Redesigning a minibinder for a [2Fe-2S]-binding domain-containing protein

The target was a [2Fe-2S]-binding domain-containing protein from Spirochaetota, possibly just one domain of it.

Target sequence: MNISFQLNGKQVQADIMPHLRCTEVLRETFHCFSLRCRCDNSDCGSCMILVDKNPVYACLMAAFELQNHEVWTIEGISEQDGFHDIVAGFHRANAQLCIHCAPARALATQALLEQSLNPTWKQLTDTAMSVNCGCTSLPCIIRAITCAARERARRQNAK

Starting binder sequence: GEKVLKELKKIIRKLNKRFGSKIDEKFILKFFNSEEIKYYLKLLKRRLRIFRRNKIKFFKISFV

Predicted complex (target, then binder):
Amino acid sequence: MNISFQLNGKQVQADIMPHLRCTEVLRETFHCFSLRCRCDNSDCGSCMILVDKNPVYACLMAAFELQNHEVWTIEGISEQDGFHDIVAGFHRANAQLCIHCAPARALATQALLEQSLNPTWKQLTDTAMSVNCGCTSLPCIIRAITCAARERARRQNAK
Amino acid sequence: GEKVLKELKKIIRKLNKRFGSKIDEKFILKFFNSEEIKYYLKLLKRRLRIFRRNKIKFFKISFV
Repeated sequence: MNISFQLNGKQVQADIMPHLRCTEVLRETFHCFSLRCRCDNSDCGSCMILVDKNPVYACLMAAFELQNHEVWTIEGISEQDGFHDIVAGFHRANAQLCIHCAPARALATQALLEQSLNPTWKQLTDTAMSVNCGCTSLPCIIRAITCAARERARRQNAK
Repeated sequence: GEKVLKELKKIIRKLNKRFGSKIDEKFILKFFNSEEIKYYLKLLKRRLRIFRRNKIKFFKISFV
């Protein structure tokens, strides 16, 4: 099946088997090697992508479901100026992230900041809980997301 | 078989109705062979388990 979608700001297409997991397609066909999924349950959250600005676990999504959507991985988000807001916020909060969780944490934070720069407690906790890692405490992640929101607000208001 | 198709339709309708997924049942039935349907059914069962356990939605997006 030929699928066509926007990946990291570029229109792409490929002939693929439509039932394959999106993690496999994005890694092997489109070289998004930041995507990590070895869990059978998809509880870790490390396979996170953004689809139409929403967090989605790519290992729970079939390839045909990419058709006509806007998809972002960390490879694309990391090239945007707004990525620095997230990095600065996590650094200011002393949030220690490993290579396994950092891309997913950044994507989840970006999705939240696209919705609100004054997130509610529920929005913060839902975002922080979307990735399960042992690297950093939940309170520290929540502070990091809050700091990232402040950094983004300063950037947008400085115009 | 017929049992697999019934289960597929049931899960798609539940994901669409309860969790706001927009899975195109007709597309799958038209373009997937029986092995692809079995594989996709396993994927949808995992999707439903995540929704039930955590109440964390597979964010409300269109899948077609």

All structures and changes in binding were computed predictions, and none was checked by measurement.

Round 1 made the swaps F63->L and V64->L in the binder's tail, and predicted binding stayed about the same. F63 had rested against target M61 and E65. L63 found no lasting partner, but L64 picked up M61, perhaps offsetting the loss. The starting design remained the baseline, the best design so far.

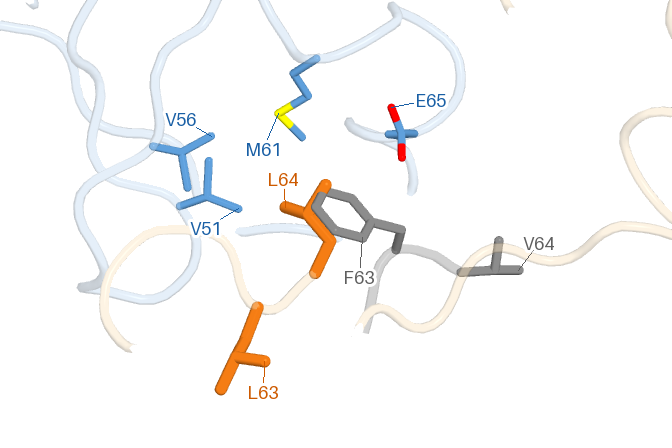
F63->L and V64->L near target V51, V56, M61 and E65, with the old binder overlaid on the new pose, old side chains gray, new ones orange and target residues blue. Only one of the repeated predictions is pictured each time, with dashes for its possible hydrogen bonds; the description keeps to bonds found in a majority of the models.

Round 2 tried I28->M in the binder's second helix, which came out behind in the prediction. Both side chains lay against target F64, and binder F58 even gained target Y57, so the contacts did not explain the setback.

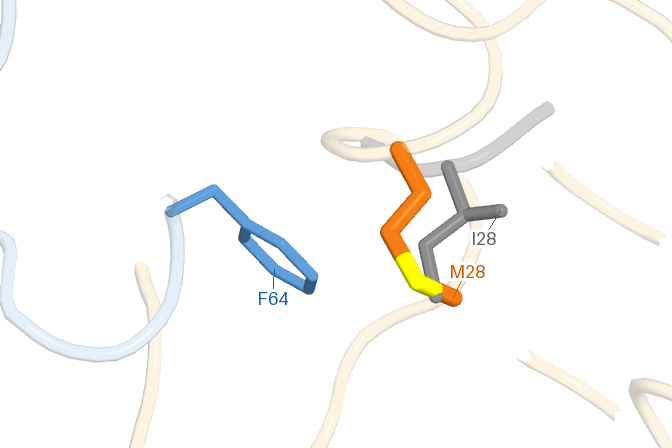
I28->M beside target F64.

In round 3, E36->L and L43->Q in the third helix were expected to reduce affinity sharply. E36 had leaned on target H19, and L43 on target L60, M61 and A62. The variant could not be placed reliably. Polar glutamine may have suited that greasy patch poorly, but either swap could have been responsible.

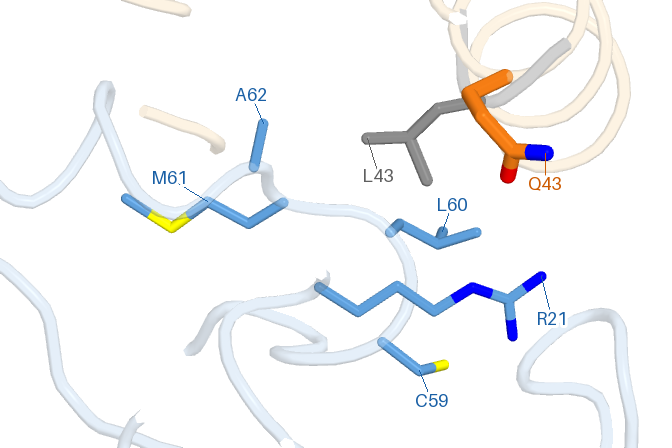
L43->Q with target R21, C59, L60, M61 and A62.

Round 4 combined I28->V, N54->K, K55->L and V64->P, and came out ahead in the prediction. The smaller V28 still met target F64. Late in the third helix, K54 only grazed target M129 and S130, while L55 and the terminal P64 had no stable partners. The binder shifted, bringing its I23 onto target F64 and its F27 onto target P18, while its Y39 left target H19 and its I50 left target L60. No single swap could take the credit, and all four entered the baseline.

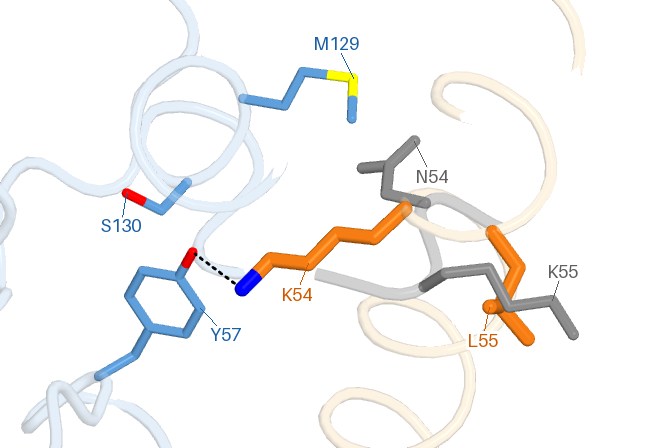
K55->L and N54->K near target Y57, M129 and S130, with the old binder overlaid on the new pose.

Round 5 reversed a third-helix charge with R46->E, and the prediction was essentially level. R46 had touched target L60, hydrogen-bonded to the backbone of target N41 and formed a salt bridge with target D43. E46 paired with target R21 instead, and in the shifted pose binder R49 took over the backbone bond. With both charges nearby, this part of the target apparently accommodated either residue. The baseline kept R46.

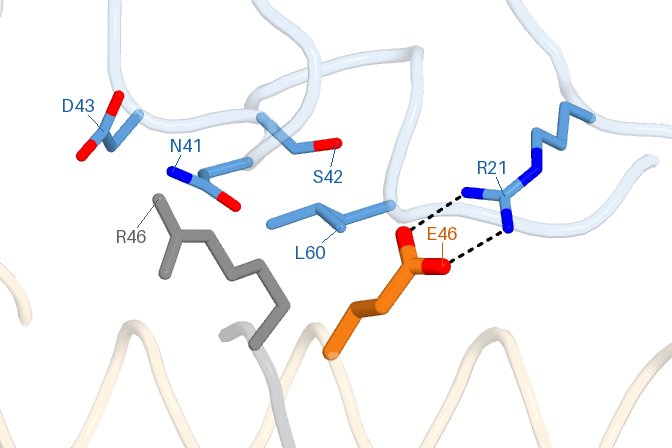
R46->E among target R21, N41, S42, D43 and L60.

Round 6 brought L43->V, K57->I, F58->Q and I61->R, a set expected to hurt binding. The shorter V43 kept target L60 but lost target R21. In the tail, I57 reached target P55, Q58 merely brushed the surface and R61 stayed free. The pose moved, and binder Y40 no longer lay against target E65. Losses along the helix may have outweighed the gains.

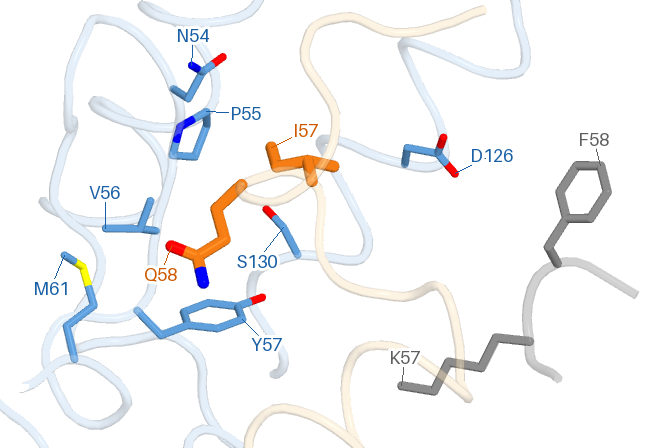
K57->I and F58->Q near target N54, P55, V56 and Y57, with the old binder overlaid on the new pose.

In round 7, I50->D in the third helix made little predicted difference and was not kept. Aspartate preserved isoleucine's contact with target Y57 and added a hydrogen bond to target S42, which may have repaid the cost of bringing a charge into the interface.

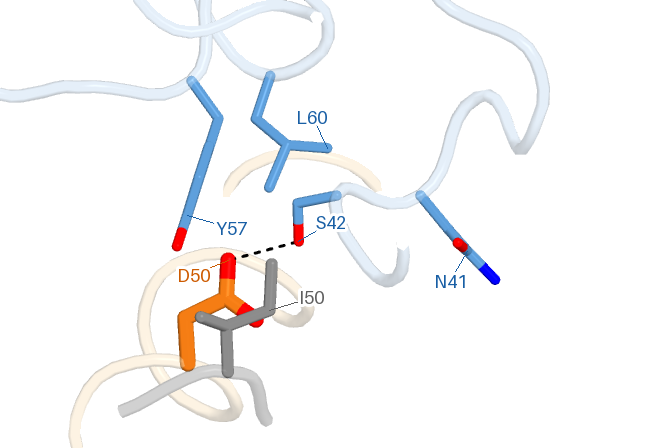
I50->D with target N41, S42, Y57 and L60.

Round 8 changed the third helix with E36->D, R46->V, R47->K and R53->E, and fell far behind in the prediction. No dependable pose emerged. In the baseline, E36 had hydrogen-bonded to target H19, R46 had held target N41 and D43, and R47 had linked the target's L60 backbone and E65. R53 had no regular partner. Aspartate and lysine preserve charge but alter reach and bonding geometry, a possible cause that these combined swaps could not isolate.

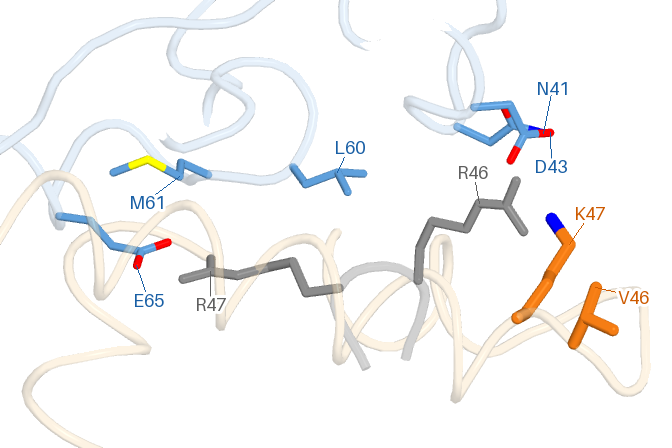
R46->V and R47->K near target N41, D43, L60 and E65, with the variant overlaid on the earlier pose.

Round 9 tested F32->W in the loop before the third helix, and it was expected to reduce affinity greatly. Phenylalanine had nestled against target P18, H19 and F64, whereas tryptophan lost P18. The larger ring probably fitted this spot less well.

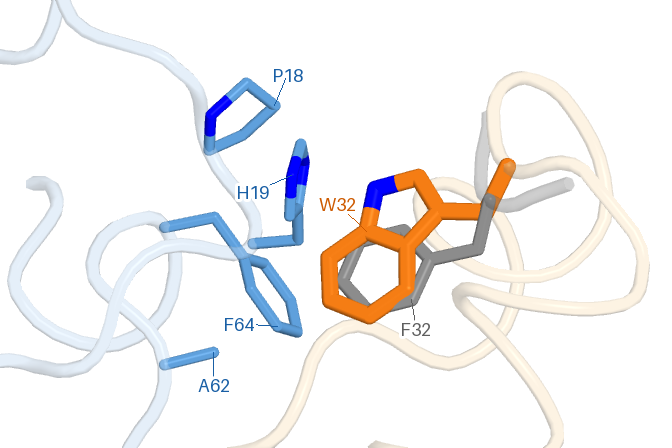
F32->W among target P18, H19, A62 and F64.

Round 10 paired E36->N with I50->L and came out behind in the prediction. N36 kept the hydrogen bond to target H19, and L50 touched target L60 as well as Y57. The cost may have lain in the accompanying shift, which took binder Y39 off target R21 and broke the bond from binder R46 to the target's N41 backbone.

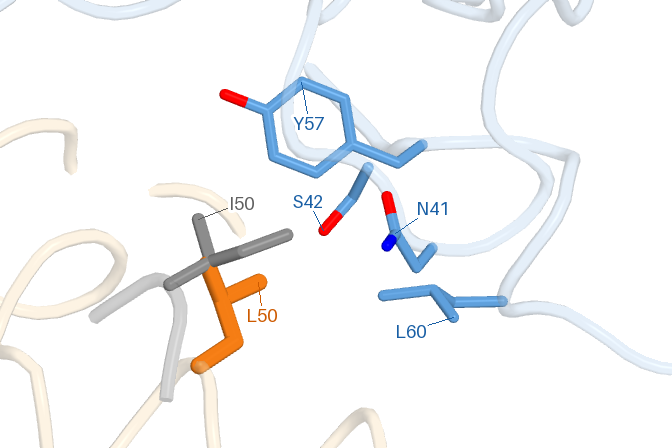
I50->L with target N41, S42, Y57 and L60.

In round 11, F31->N in the second helix and I56->T at the end of the third were expected to enhance affinity. Neither position held the target steadily before or after, so direct contacts offered no explanation. Both swaps made a hydrophobic side chain more polar, and the pose shifted. The pair joined the baseline.

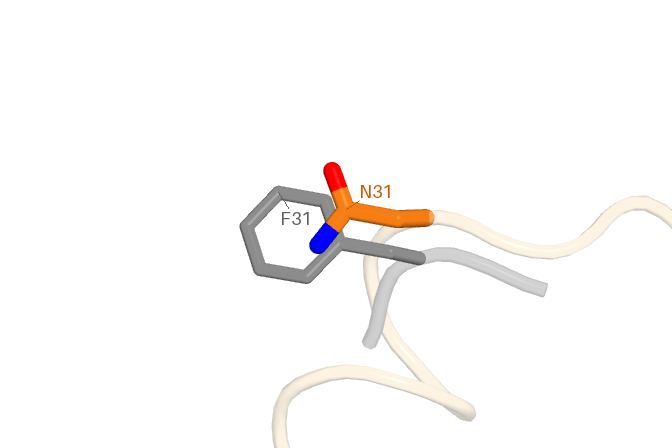
F31->N, with no target residue close enough to draw.

Round 12 restored a starting residue with K54->N, which was expected to help binding. Lysine's hydrogen bond to target Y57 disappeared, and asparagine made no lasting contact. However, binder T56 and F58 gained backbone hydrogen bonds to target K122 and D126 respectively, and binder K57 settled against that same D126. Releasing the lysine may have let the neighboring stretch lie closer to the target. This became the baseline.

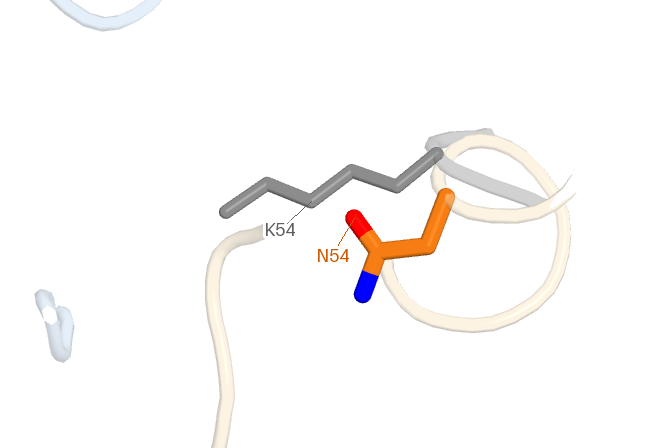
K54->N, with the old binder overlaid on the new pose and no target residue close enough to draw.

With R47->H in the third helix, round 13 came out far behind in the prediction. Arginine had lain against target L60, bonded to its backbone and formed a salt bridge with target E65. The variant had no trustworthy pose. Histidine, shorter and mostly uncharged, probably could not span those partners.

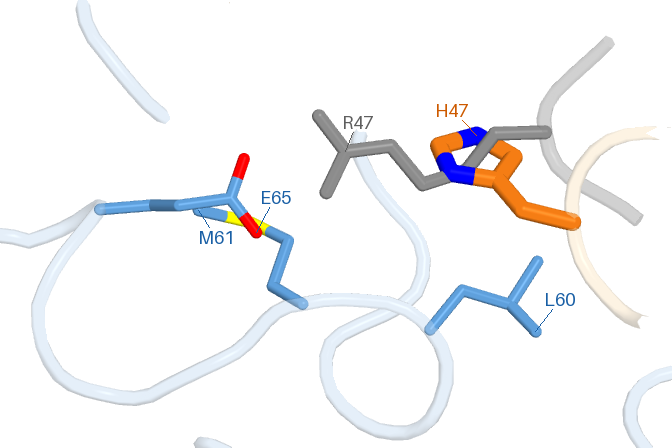
R47->H beside target L60, M61 and E65.

Round 14 returned to the tail with F63->T, which was expected to hurt binding badly. By now F63 covered target V56, Y57, L60 and M61, and threonine held none of them. The pose moved, and binder T56, K57 and F58 lost contacts with target K122 and D126. Leucine had been tolerated here in round 1, perhaps because L64 compensated or because the ring had not yet become an anchor.

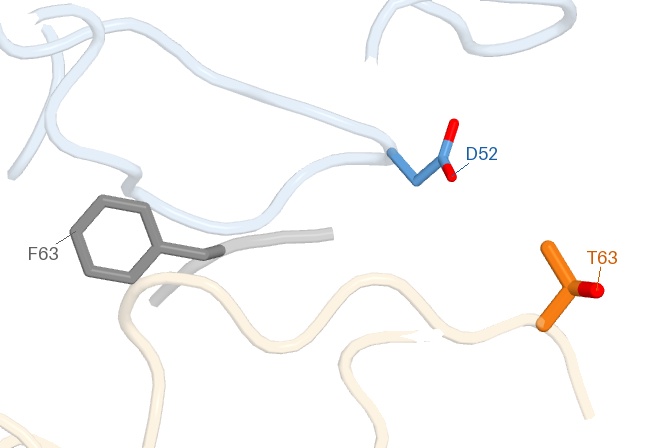
F63->T near target D52, with the old binder overlaid on the new pose.

Round 15 combined F27->Y, Y39->Q, I50->A and I61->D, together expected to reduce affinity steeply. In the second helix, Y27 kept target M1 and F64 but lost P18. Q39 traded a hydrogen bond with target R21 for contact with target H19, A50 lost target Y57, and D61 gave up target P55 and Y57. The shifted binder also lost the bond from its Y40 to target E65. Poorer hydrophobic coverage was a plausible cause, though no swap could be singled out.

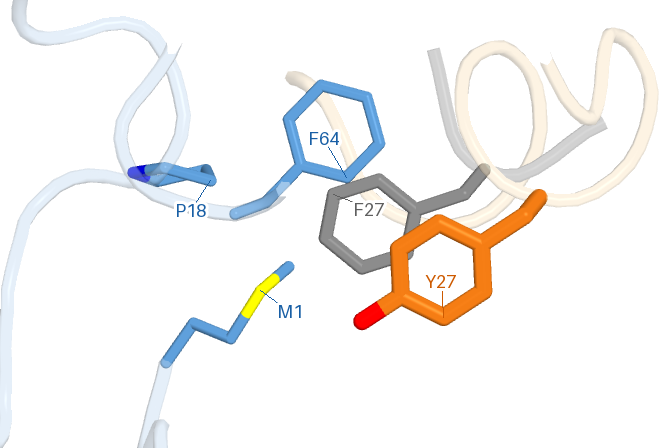
F27->Y with target M1, P18 and F64.

Round 16 removed a charge with D24->N, in the loop before the second helix, and came out behind in the prediction. D24 had only skimmed target F64, and N24 had no stable partner. Farther away, binder R46 moved its backbone bond from target N41 to D40, and binder F63 lost target Y57. The local contacts did not explain why.

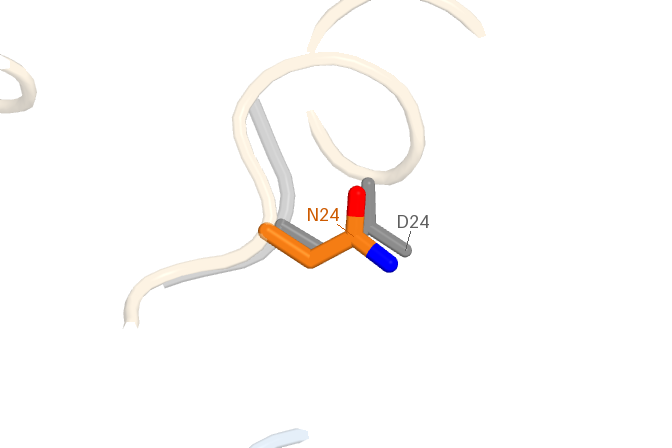
D24->N, with no target residue close enough to draw.

The best design was the baseline from round 12, which came out far ahead of the start in the prediction and had a confidently modelled interface. It carried I28->V, F31->N, K55->L, I56->T and V64->P.

Final binder sequence: GEKVLKELKKIIRKLNKRFGSKIDEKFVLKNFNSEEIKYYLKLLKRRLRIFRRNLTKFFKISFP

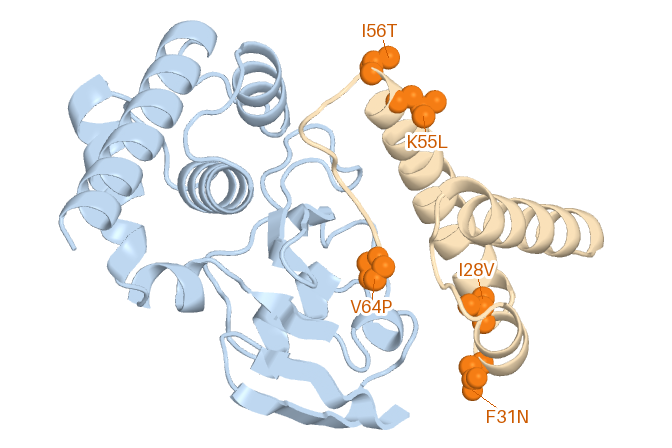
The final complex, with the target pale blue, the binder pale orange and side chains that differ from the start as orange spheres.

Against this target, the predictions favored phenylalanines at binder positions 27 and 32 and a compact hydrophobic residue at 28, together covering target M1, P18, H19 and F64. Along the third helix, they favored leucine at 43 against target L60 and arginine at 47 reaching the target's L60 backbone and E65. Binder E36, Y39 and Y40 added hydrogen bonds to target H19, R21 and E65 respectively, while positions 46 and 50 each tolerated an acidic residue.

In the tail, the favored design placed hydrophobic I61 and aromatic F63 across the target's P55 to M61 surface, supported by backbone bonds to target K122 and D126. Binder F59, never swapped, sat among target helix residues including A108, L112 and T127. The predictions argued most clearly against tryptophan at 32, histidine at 47 and threonine at 63, and less strongly against methionine at 28 and asparagine at 24. Polar replacements at 43 and 61 also fared poorly, though they were only tried alongside other swaps.